# Side-chain changes in a nanobody designed against a Thermaceae c-type cytochrome

Target, a c-type cytochrome from Thermaceae (possibly a single domain): MARKAAPWLPTVLLLALALALGQGGPQAQPKAPSPQAQQLELGKQTYQKHCASCHDQGALVLVGKDPLNRLTRYRTAKGLFDYLTIAMPPTNPGGLKDEEYWALIAFILAENKILPPDVVVGQGNGAQIPIRPPGP

Starting binder, a 117-residue nanobody (VHH): QVQLQESGGGLVQAGGSLRLSCAASGSTSNINIFGWYRQAPGKQRELVAVIADDKTFYADSVKGRFTISRDNAKNTVYLQMDSLRPEDTAVYYCNAEQFGPTFEDYWGQGTQVTVSS

Predicted starting complex, target first:
């Protein structure tokens, strides 16, 4: 099917005008959850469902108690993903969807203050997201 | 109450091989995951290999050269290290993860591996 600009051209102009009219203050436009915020919500739900009962207590805390010392051994988000997919959860190792593991990683990194802004963590960028303390 | 003892480290020339062993003793029921980690001087400790049940993982830097395995009857995990390179020089640590009332891990004292060029 050939695409015609005419059916969506008025919509593009209306969106452009709405954006121009919405230039008053940073909150003039409706808020949609960013892709990162959507991933973080999935990560939070995944953590609560599958991880928290073991990891909120004991030596292997992942959030809240300065767990970065234990997380840096995985070096990158991809390193952590590779470990989690074969080892966690221990009752069903590798049993989550890949999307859930990536979201879990994003949540853990965000809770430890090392998730870059506007990043959605995944196979395409996981090797380039380091796990190290903020500032030496 | 788990003790881990590494052995098999030493000095080897590049291209050579070593086999590390890690024997677990004490209250060893419910150890689900063994891992090998390494730390070179001035570097952070890094994951080398993990075994969980019948699944294994290897860091990219060692894939095809290192093999993790376990003998459940002996509560021992092994790291076969082939085609060694000077950058493999580090203290190698065994780690065990145990499931009980809380989730705990244990570390060995480490064994030095030195690969000369």
């Amino acid at each position: 099917m050939a695409r015609k600009a005419a059916p969506w051209l008025p919509t593009v102009l209306l969106l452009a005008l709405a954006l121009a009219l919405g230039q008053g203050g940073p909150q003039a436009q409706p808020k949609a959850p960013s892709p990162q915020a959507q991933q973080l919500e999935l990560g939070k739900q995944t953590y609560q469902k599958h991880c928290a009962s073991c990891h909120d207590q004991g030596a292997l805390v992942l959030v809240g108690k300065d767990p970065l010392n234990r997380l840096t051994r995985y070096r990158t988000a991809k390193g952590l993903f590779d470990y989690l997919t074969i080892a966690m959860p221990p009752t069903n190792p590798g049993g989550l969807k890949d999307e859930e593991y990536w979201a879990l990683i994003a949540f853990i990194l965000a809770e430890n203050k090392i998730l870059p802004p506007d990043v959605v963590v995944g196979q395409g960028n996981g090797a380039q997201i380091p796990i190290r303390p903020p500032g030496p | 109450q788990v003790q881990l003892q590494e052995s098999g480290g030493g000095l080897v020339q590049a291209g050579g091989s070593l086999r590390l062993s890690c024997a677990a003793s004490g209250s060893t029921s419910n150890i689900n995951i063994f891992g090998w980690y390494r730390q070179a001087p001035g570097k952070q400790r890094e994951l080398v290999a993990v075994i969980a049940d019948d699944k294994t993982f290897y860091a990219d830097s060692v894939k095809g050269r290192f093999t993790i395995s376990r003998d459940n009857a002996k509560n021992t995990v092994y790291l076969q290290m082939d085609s060694l390179r000077p950058e493999d020089t580090a203290v190698y640590y065994c780690n065990a993860e145990q499931f009980g009332p809380t989730f705990e891990d244990y570390w060995g004292q480490g064994t030095q591996v030195t690969v000369s060029s």

Residues were numbered sequentially along each chain, without an antibody numbering scheme. All structures and binding outcomes were computed, and none was measured experimentally.

The site spanned helices and loops of the target. In the starting model, binder F103 lay against target C54, H55, L60 and M88. Binder I33, V50 and F57 covered target D82, Y83, I86 and A87, and binder E97 hydrogen-bonded to target Y83. Binder Y37, L47, D105 and W107 surrounded target R73, while binder E46 formed a salt bridge with target R75.

Each trial applied a script-chosen set of changes to the best binder so far, termed the parent sequence, and was compared with it.

## Trial 1: I33V, V50Q, F103L

Incorporating I33V, V50Q and F103L was predicted to reduce affinity. In the parent sequence, I33 touched target A87, V50 met target Y83 and I86, and F103 covered target C54, H55, L60 and M88. The variant could not be placed reliably on the target. Shrinking two hydrophobic side chains and making another polar may have weakened these nonpolar contacts. The changes were discarded.

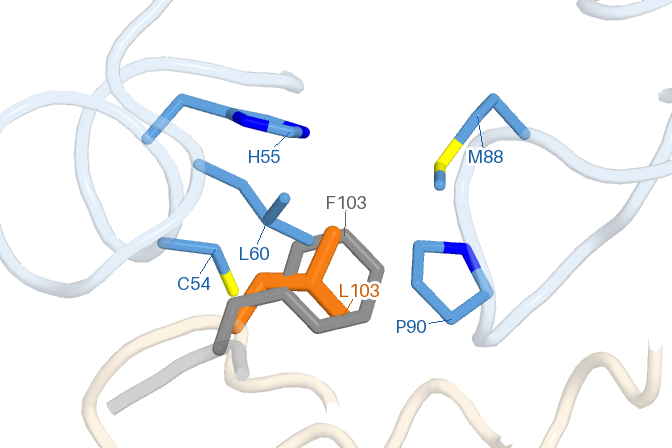
F103L beside target C54, H55, L60, M88 and P90, with the old side chain gray, the new one orange and target residues blue. In every panel, a dashed line is a polar contact in that particular model; only those that persist from model to model count as bonds in the text.

## Trial 2: N95Q, F99E, F103L

When N95Q, F99E and F103L were introduced, the predicted complex was weaker. Binder N95 had only grazed target R73, whereas F99 had rested on target P90. No dependable binding geometry emerged. A glutamate is a poor substitute for an aromatic ring against proline, and leucine offers less surface than F103, so either could have contributed. The parent sequence was retained.

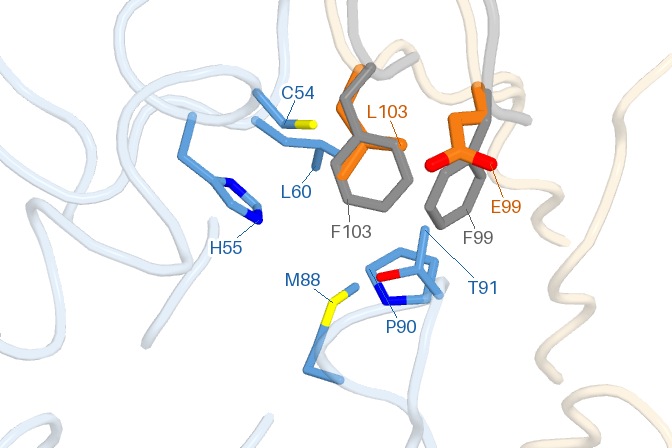
F103L and F99E near target C54, H55, L60, M88, P90 and T91.

## Trial 3: I33L, P101G

I33L with P101G likely disfavored complex formation. Binder I33 had contacted target A87, and P101 had no consistent partner. The variant's placement was uncertain, and the old contacts did not explain the result. Neither change was kept.

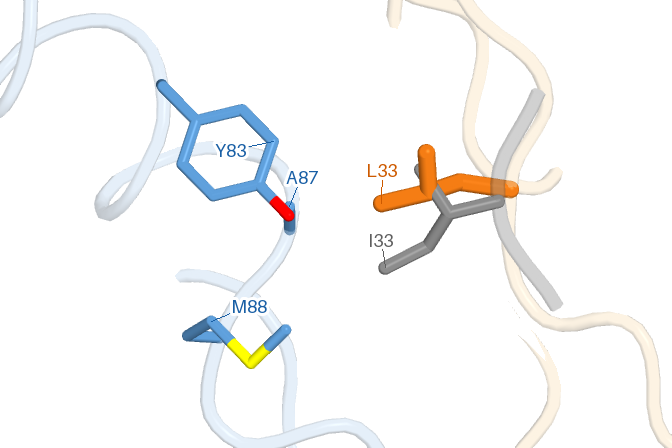
I33L near target Y83, A87 and M88.

## Trial 4: I33E, D105Y

Incorporating I33E and D105Y was predicted to reduce affinity sharply. Binder D105 had touched target L60 and formed a salt bridge with target R73, which tyrosine cannot reproduce. I33E put a charge where a hydrocarbon had met target A87. Both were plausible liabilities, but no reliable complex was available to inspect. The pair was dropped.

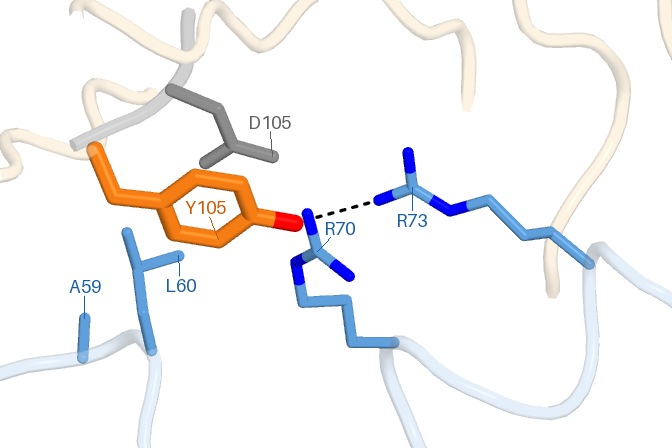
D105Y near target A59, L60, R70 and R73.

## Trial 5: K55E, F57Y, F103D, D105I

When K55E, F57Y, F103D and D105I were introduced, the predicted complex was much weaker. Binder K55 had donated a hydrogen bond to the backbone of target P93, and F57 had lain over target D82 and I86. The variant's binding mode was unresolved. It lacked the donor at 55, the ring at 103 and the acid facing target R73, any of which might have mattered. The parent sequence stood.

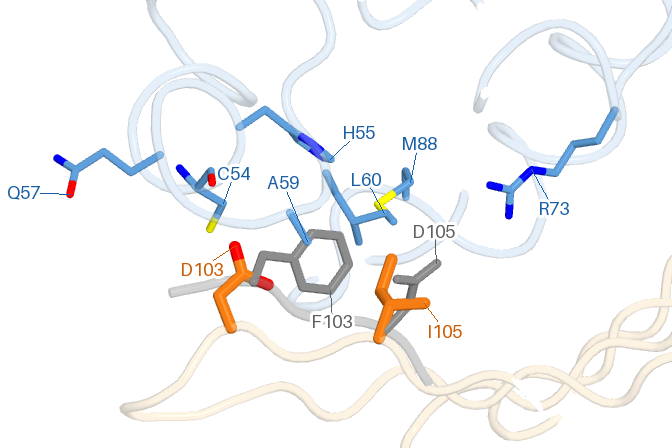
F103D and D105I, with the variant laid onto the earlier design's pose, near target C54, H55, L60, R73 and M88.

## Trial 6: F57K, D105E

F57K with D105E likely favored complex formation. Binder E105 preserved the contact with target L60 and the salt bridge to target R73, and also paired with target R70. Its extra methylene probably supplied the reach. K57 still lay along target D82 and I86, consistent with lysine's long aliphatic stem standing in for the ring. Binder L47 lost contact with target Y83. The two changes were not tested separately, and both entered the parent sequence.

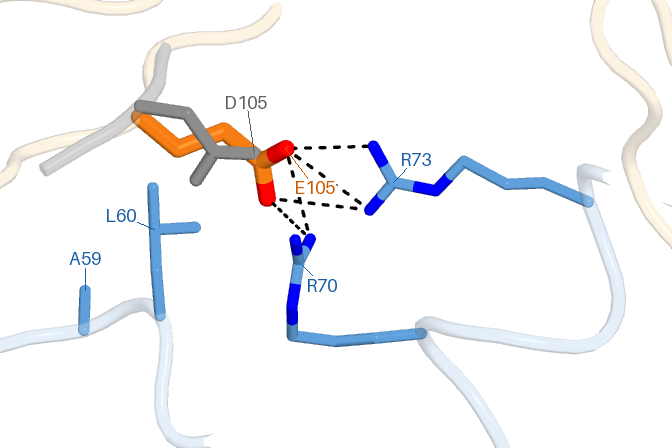
D105E near target A59, L60, R70 and R73.

## Trial 7: I33F, E97R

Incorporating I33F and E97R was predicted to reduce affinity. Binder F33 extended beyond target A87 to P90 and P93, and R97 hydrogen-bonded to target Y83 as the glutamate had. However, the nanobody adopted a different pose. The larger side chains may not have fitted the original arrangement, although the local contacts alone did not account for the decline. Both changes were discarded.

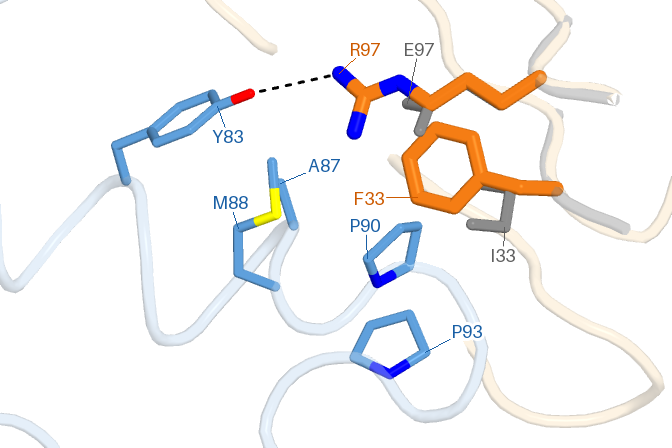
I33F and E97R, with the old binder laid onto the new pose, near target Y83, A87, M88, P90 and P93.

## Trial 8: I33L, E97I, F103A

When I33L, E97I and F103A were introduced, the predicted complex was weaker. Binder L33 reached target Y83 as well as A87, while I97 exchanged the hydrogen bond to Y83 for contact with target L60. A103 retained L60 and made a backbone hydrogen bond with target C54, but no longer covered target H55, M88 or P90. Binder E105 also lost its salt bridge to target R70. Removal of the broad aromatic surface was a plausible cause. The parent sequence was unchanged.

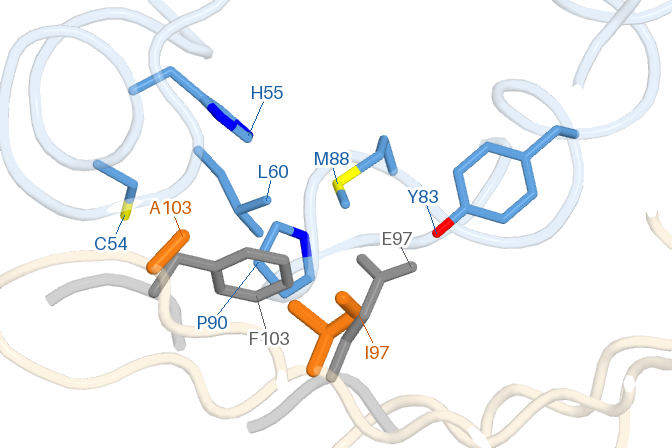
F103A and E97I near target C54, H55, L60, Y83, M88 and P90.

## Trial 9: V50H, E105Q

V50H with E105Q likely disfavored complex formation strongly. The modelling did not settle on a trustworthy complex. Glutamine matches glutamate in size but lacks the charge that had engaged target R70 and R73. Histidine is bulkier and more polar than the valine that had sat against target Y83 and I86. Either mismatch could have been responsible, and neither change was kept.

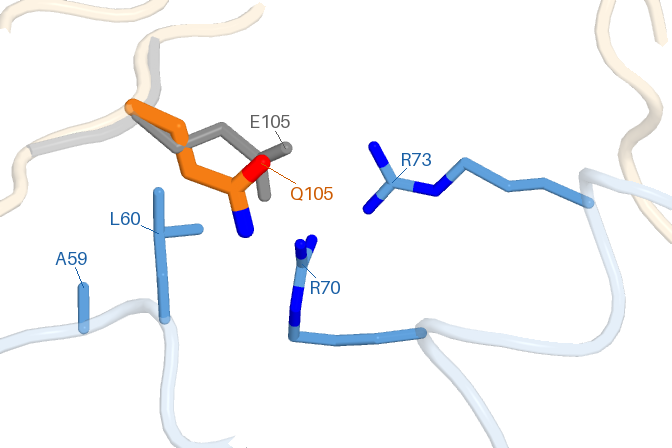
E105Q, with the variant laid onto the earlier design's pose, near target A59, L60, R70 and R73.

## Trial 10: I33L, K55R, T56S

Incorporating I33L, K55R and T56S was predicted to boost affinity. Binder K55 had by then simply leaned on target I86. R55 kept that contact and hydrogen-bonded to the backbone of target T85 and I86, as suits a guanidinium group facing carbonyl oxygens. L33 added target Y83 to A87, and S56 remained peripheral. Elsewhere, binder E97 moved against Y83, V50 left it, and F103 lost target M88 and P90. Because I33L had also appeared in two unfavorable sets, its own contribution was uncertain. All three changes were carried forward.

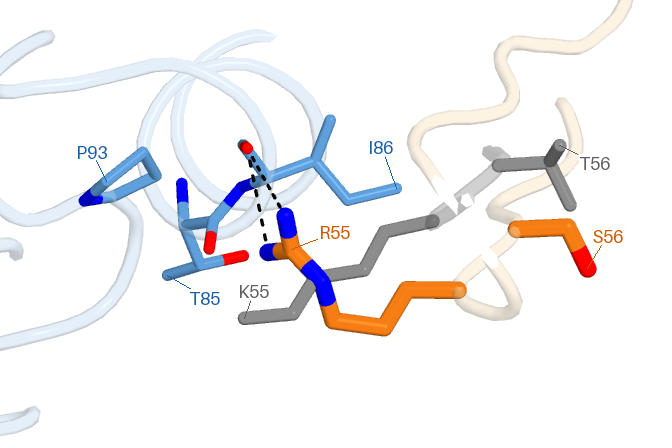
K55R and T56S near target T85, I86 and P93.

## Trial 11: R55L, K57H, Y58H, N95T

When R55L, K57H, Y58H and N95T were introduced, the predicted complex was far weaker. No convincing placement was obtained. Leucine could not supply the hydrogen bonds from binder R55 to the target backbone, and histidine may have fitted target D82 and I86 less well than K57. Binder Y58 and N95 had made only marginal contact, with target D82 and R73 respectively. The set was discarded.

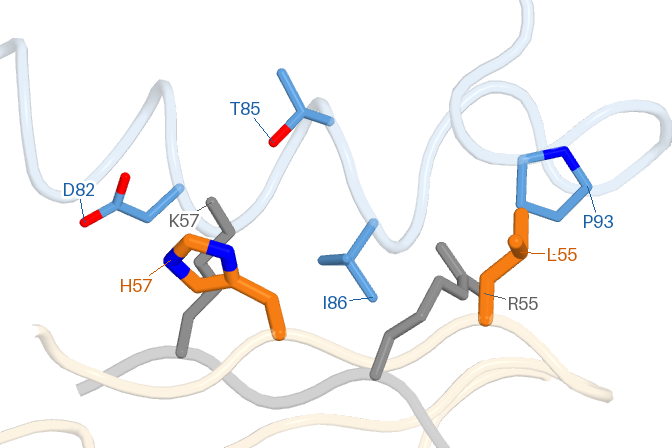
K57H and R55L near target D82, T85, I86 and P93.

## Trial 12: A52G, E105D

A52G with E105D likely disfavored complex formation by a wide margin. Without its methyl group, binder position 52 scarcely met target I86. D105 retained the charge but only brushed target R70 and R73, losing the salt bridges. Aspartate had paired with R73 in the starting binder, so its shorter reach may have mattered particularly in this background. The parent sequence was retained.

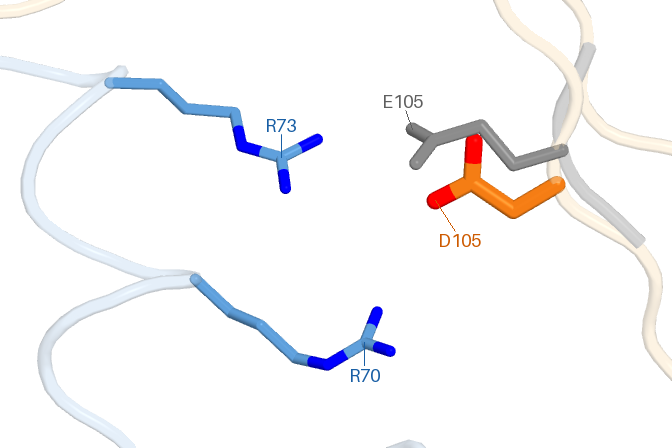
E105D near target R70 and R73.

## Trial 13: L33I, E105I

Incorporating L33I and E105I was predicted to reduce affinity greatly. Binder I33 kept target A87 but lost Y83, suggesting that leucine's more distant branch point reached the ring better. I105 could form no salt bridge and made only glancing contact with target R70. Both changes removed interactions, and both were dropped.

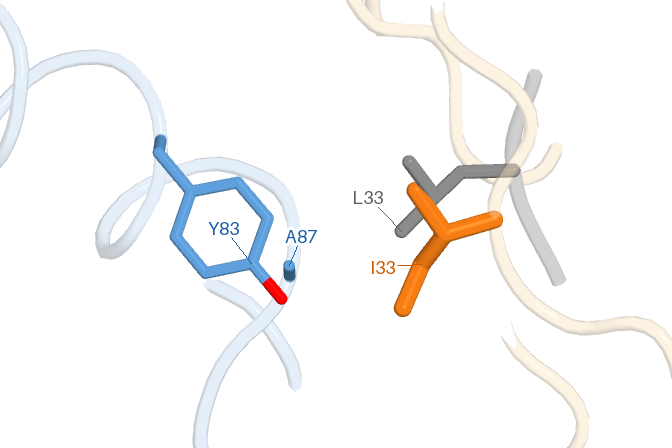
L33I near target Y83 and A87.

## Trial 14: E97K, F99Y

When E97K and F99Y were introduced, the predicted complex was much weaker. Binder K97 touched target L60 and Y83 but lost the hydrogen bond to Y83 and brought a positive charge close to target R73. Y99 kept target P90 but lost M88, and binder E105 separated from target R70. New contacts from binder R55 to the backbone of target P93, and from F103 to target H55 and M88, evidently did not compensate. Charge repulsion probably contributed. The parent sequence stood.

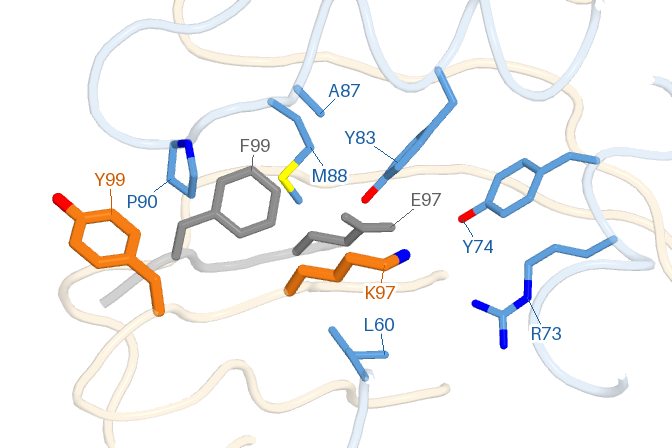
E97K and F99Y near target L60, R73, Y83, M88 and P90.

## Trial 15: A52N, Q98V

A52N with Q98V likely favored complex formation. Binder N52 preserved alanine's contact with target I86 and added a hydrogen bond to its backbone, which a short amide is well suited to make. Binder L33 shifted from target A87 to I86. Position 98 had no persistent target contact before or after, so N52 offered the more direct explanation, although an indirect effect of V98 was not excluded. Both changes entered the parent sequence.

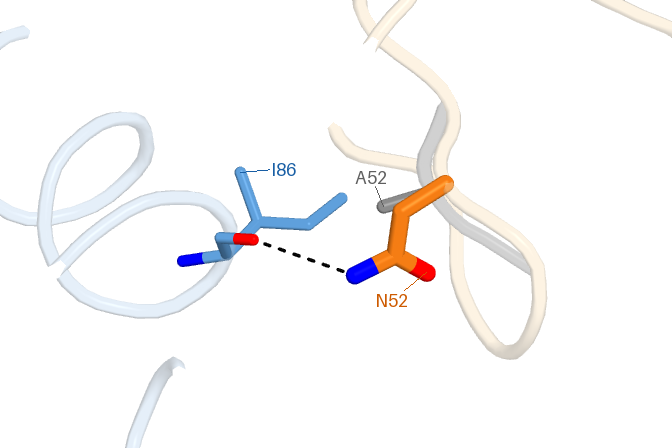
A52N beside target I86.

## Trial 16: R55V, E97V

Incorporating R55V and E97V was predicted to reduce affinity markedly. Binder V55 touched target P93 but gave up I86 and the hydrogen bond to the backbone of target T85. V97 lost glutamate's interactions with target R70 and Y83 and merely skimmed target P90. The pose shifted: binder L47 and V50 gained nonpolar contacts, while L33 left target Y83 and I86, and Y37 left target R73. The valines were perhaps too short to maintain the original arrangement. Neither was kept.

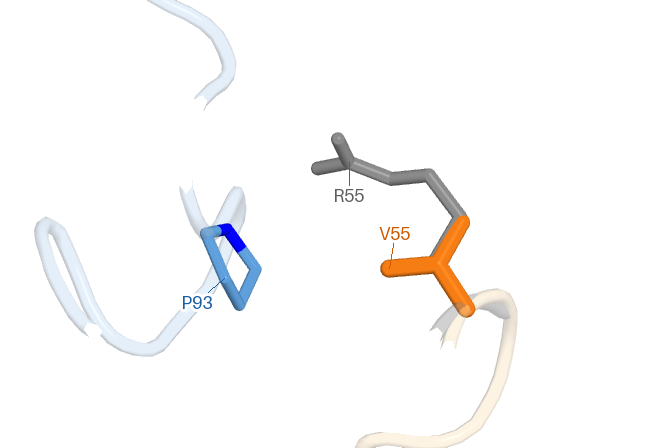
R55V, with the old binder laid onto the new pose, near target P93.

## Trial 17: N32H, E97L, P101G, E104S

When N32H, E97L, P101G and E104S were introduced, the predicted complex was tighter. Binder position 32, previously without a stable partner, now hydrogen-bonded to the backbone of target A87 and laid its ring against target P90. L97 only lightly touched target Y83 and M88, forfeiting the hydrogen bond to Y83 and the salt bridge to target R70. G101 grazed target C54, and position 104 still made no lasting contact.

Elsewhere, binder L47 and V50 regained target Y83 and F103 regained C54, while F99 lost target A87 and M88, and E105 lost R70. The H32 contacts and closer nonpolar fit may have outweighed the polar losses, but no change was isolated. All four were carried forward.

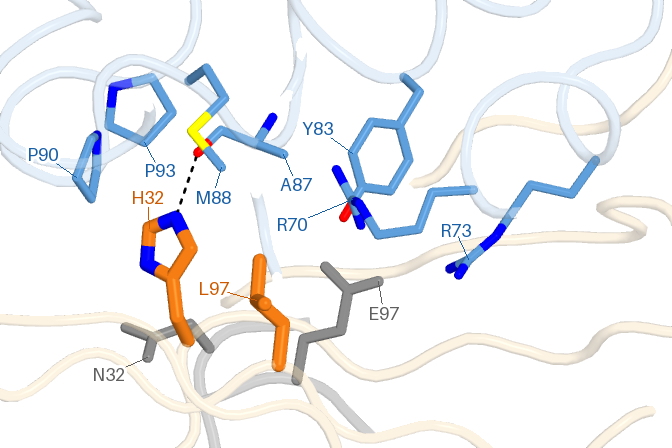
E97L and N32H near target R70, R73, Y83, A87, M88 and P90.

## Final design and target preferences

The best design overall, from trial 17: QVQLQESGGGLVQAGGSLRLSCAASGSTSNIHLFGWYRQAPGKQRELVAVINDDRSKYADSVKGRFTISRDNAKNTVYLQMDSLRPEDTAVYYCNALVFGGTFSEYWGQGTQVTVSS

It carried N32H, I33L, A52N, K55R, T56S, F57K, E97L, Q98V, P101G, E104S and D105E. Its interface was modelled with confidence, and its predicted binding was far better than that of the starting binder.

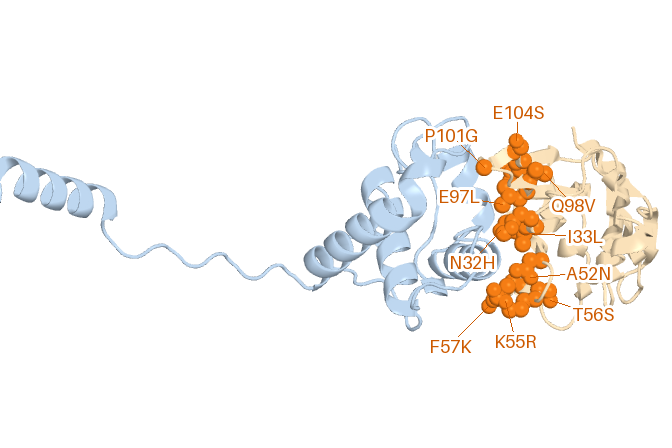
The whole final complex, with the target pale blue, the binder pale orange and side chains that differ from the start shown as orange spheres.

Because changes were always made in groups, the preferences of individual positions remained inferences. The predictions favored hydrophobic coverage, with binder F103 over target C54, H55, L60, M88 and P90, F99 against P90, and L33, L47 and V50 around target Y83 and I86. They also favored hydrogen-bond donors at binder 32, 52 and 55 (histidine, asparagine and arginine) facing the backbone of target T85 to A87, with K57 alongside target D82 and I86.

On the target's basic patch, the predictions favored glutamate at binder 105, paired with target R73, while the R70 bridge proved dispensable. The unchanged framework completed this side: binder Y37 and W107 flanked R73, L47 hydrogen-bonded to its backbone, and binder E46 and D60 paired with target R75 and K78. Position 97 accommodated glutamate or leucine, so its hydrogen bond to target Y83 was not essential.

The predictions argued against sets that replaced F103 with a smaller residue, removed the charge at 105 or shortened its glutamate, made 50 polar, put an acidic or aliphatic residue at 55, or placed a positive charge at 97.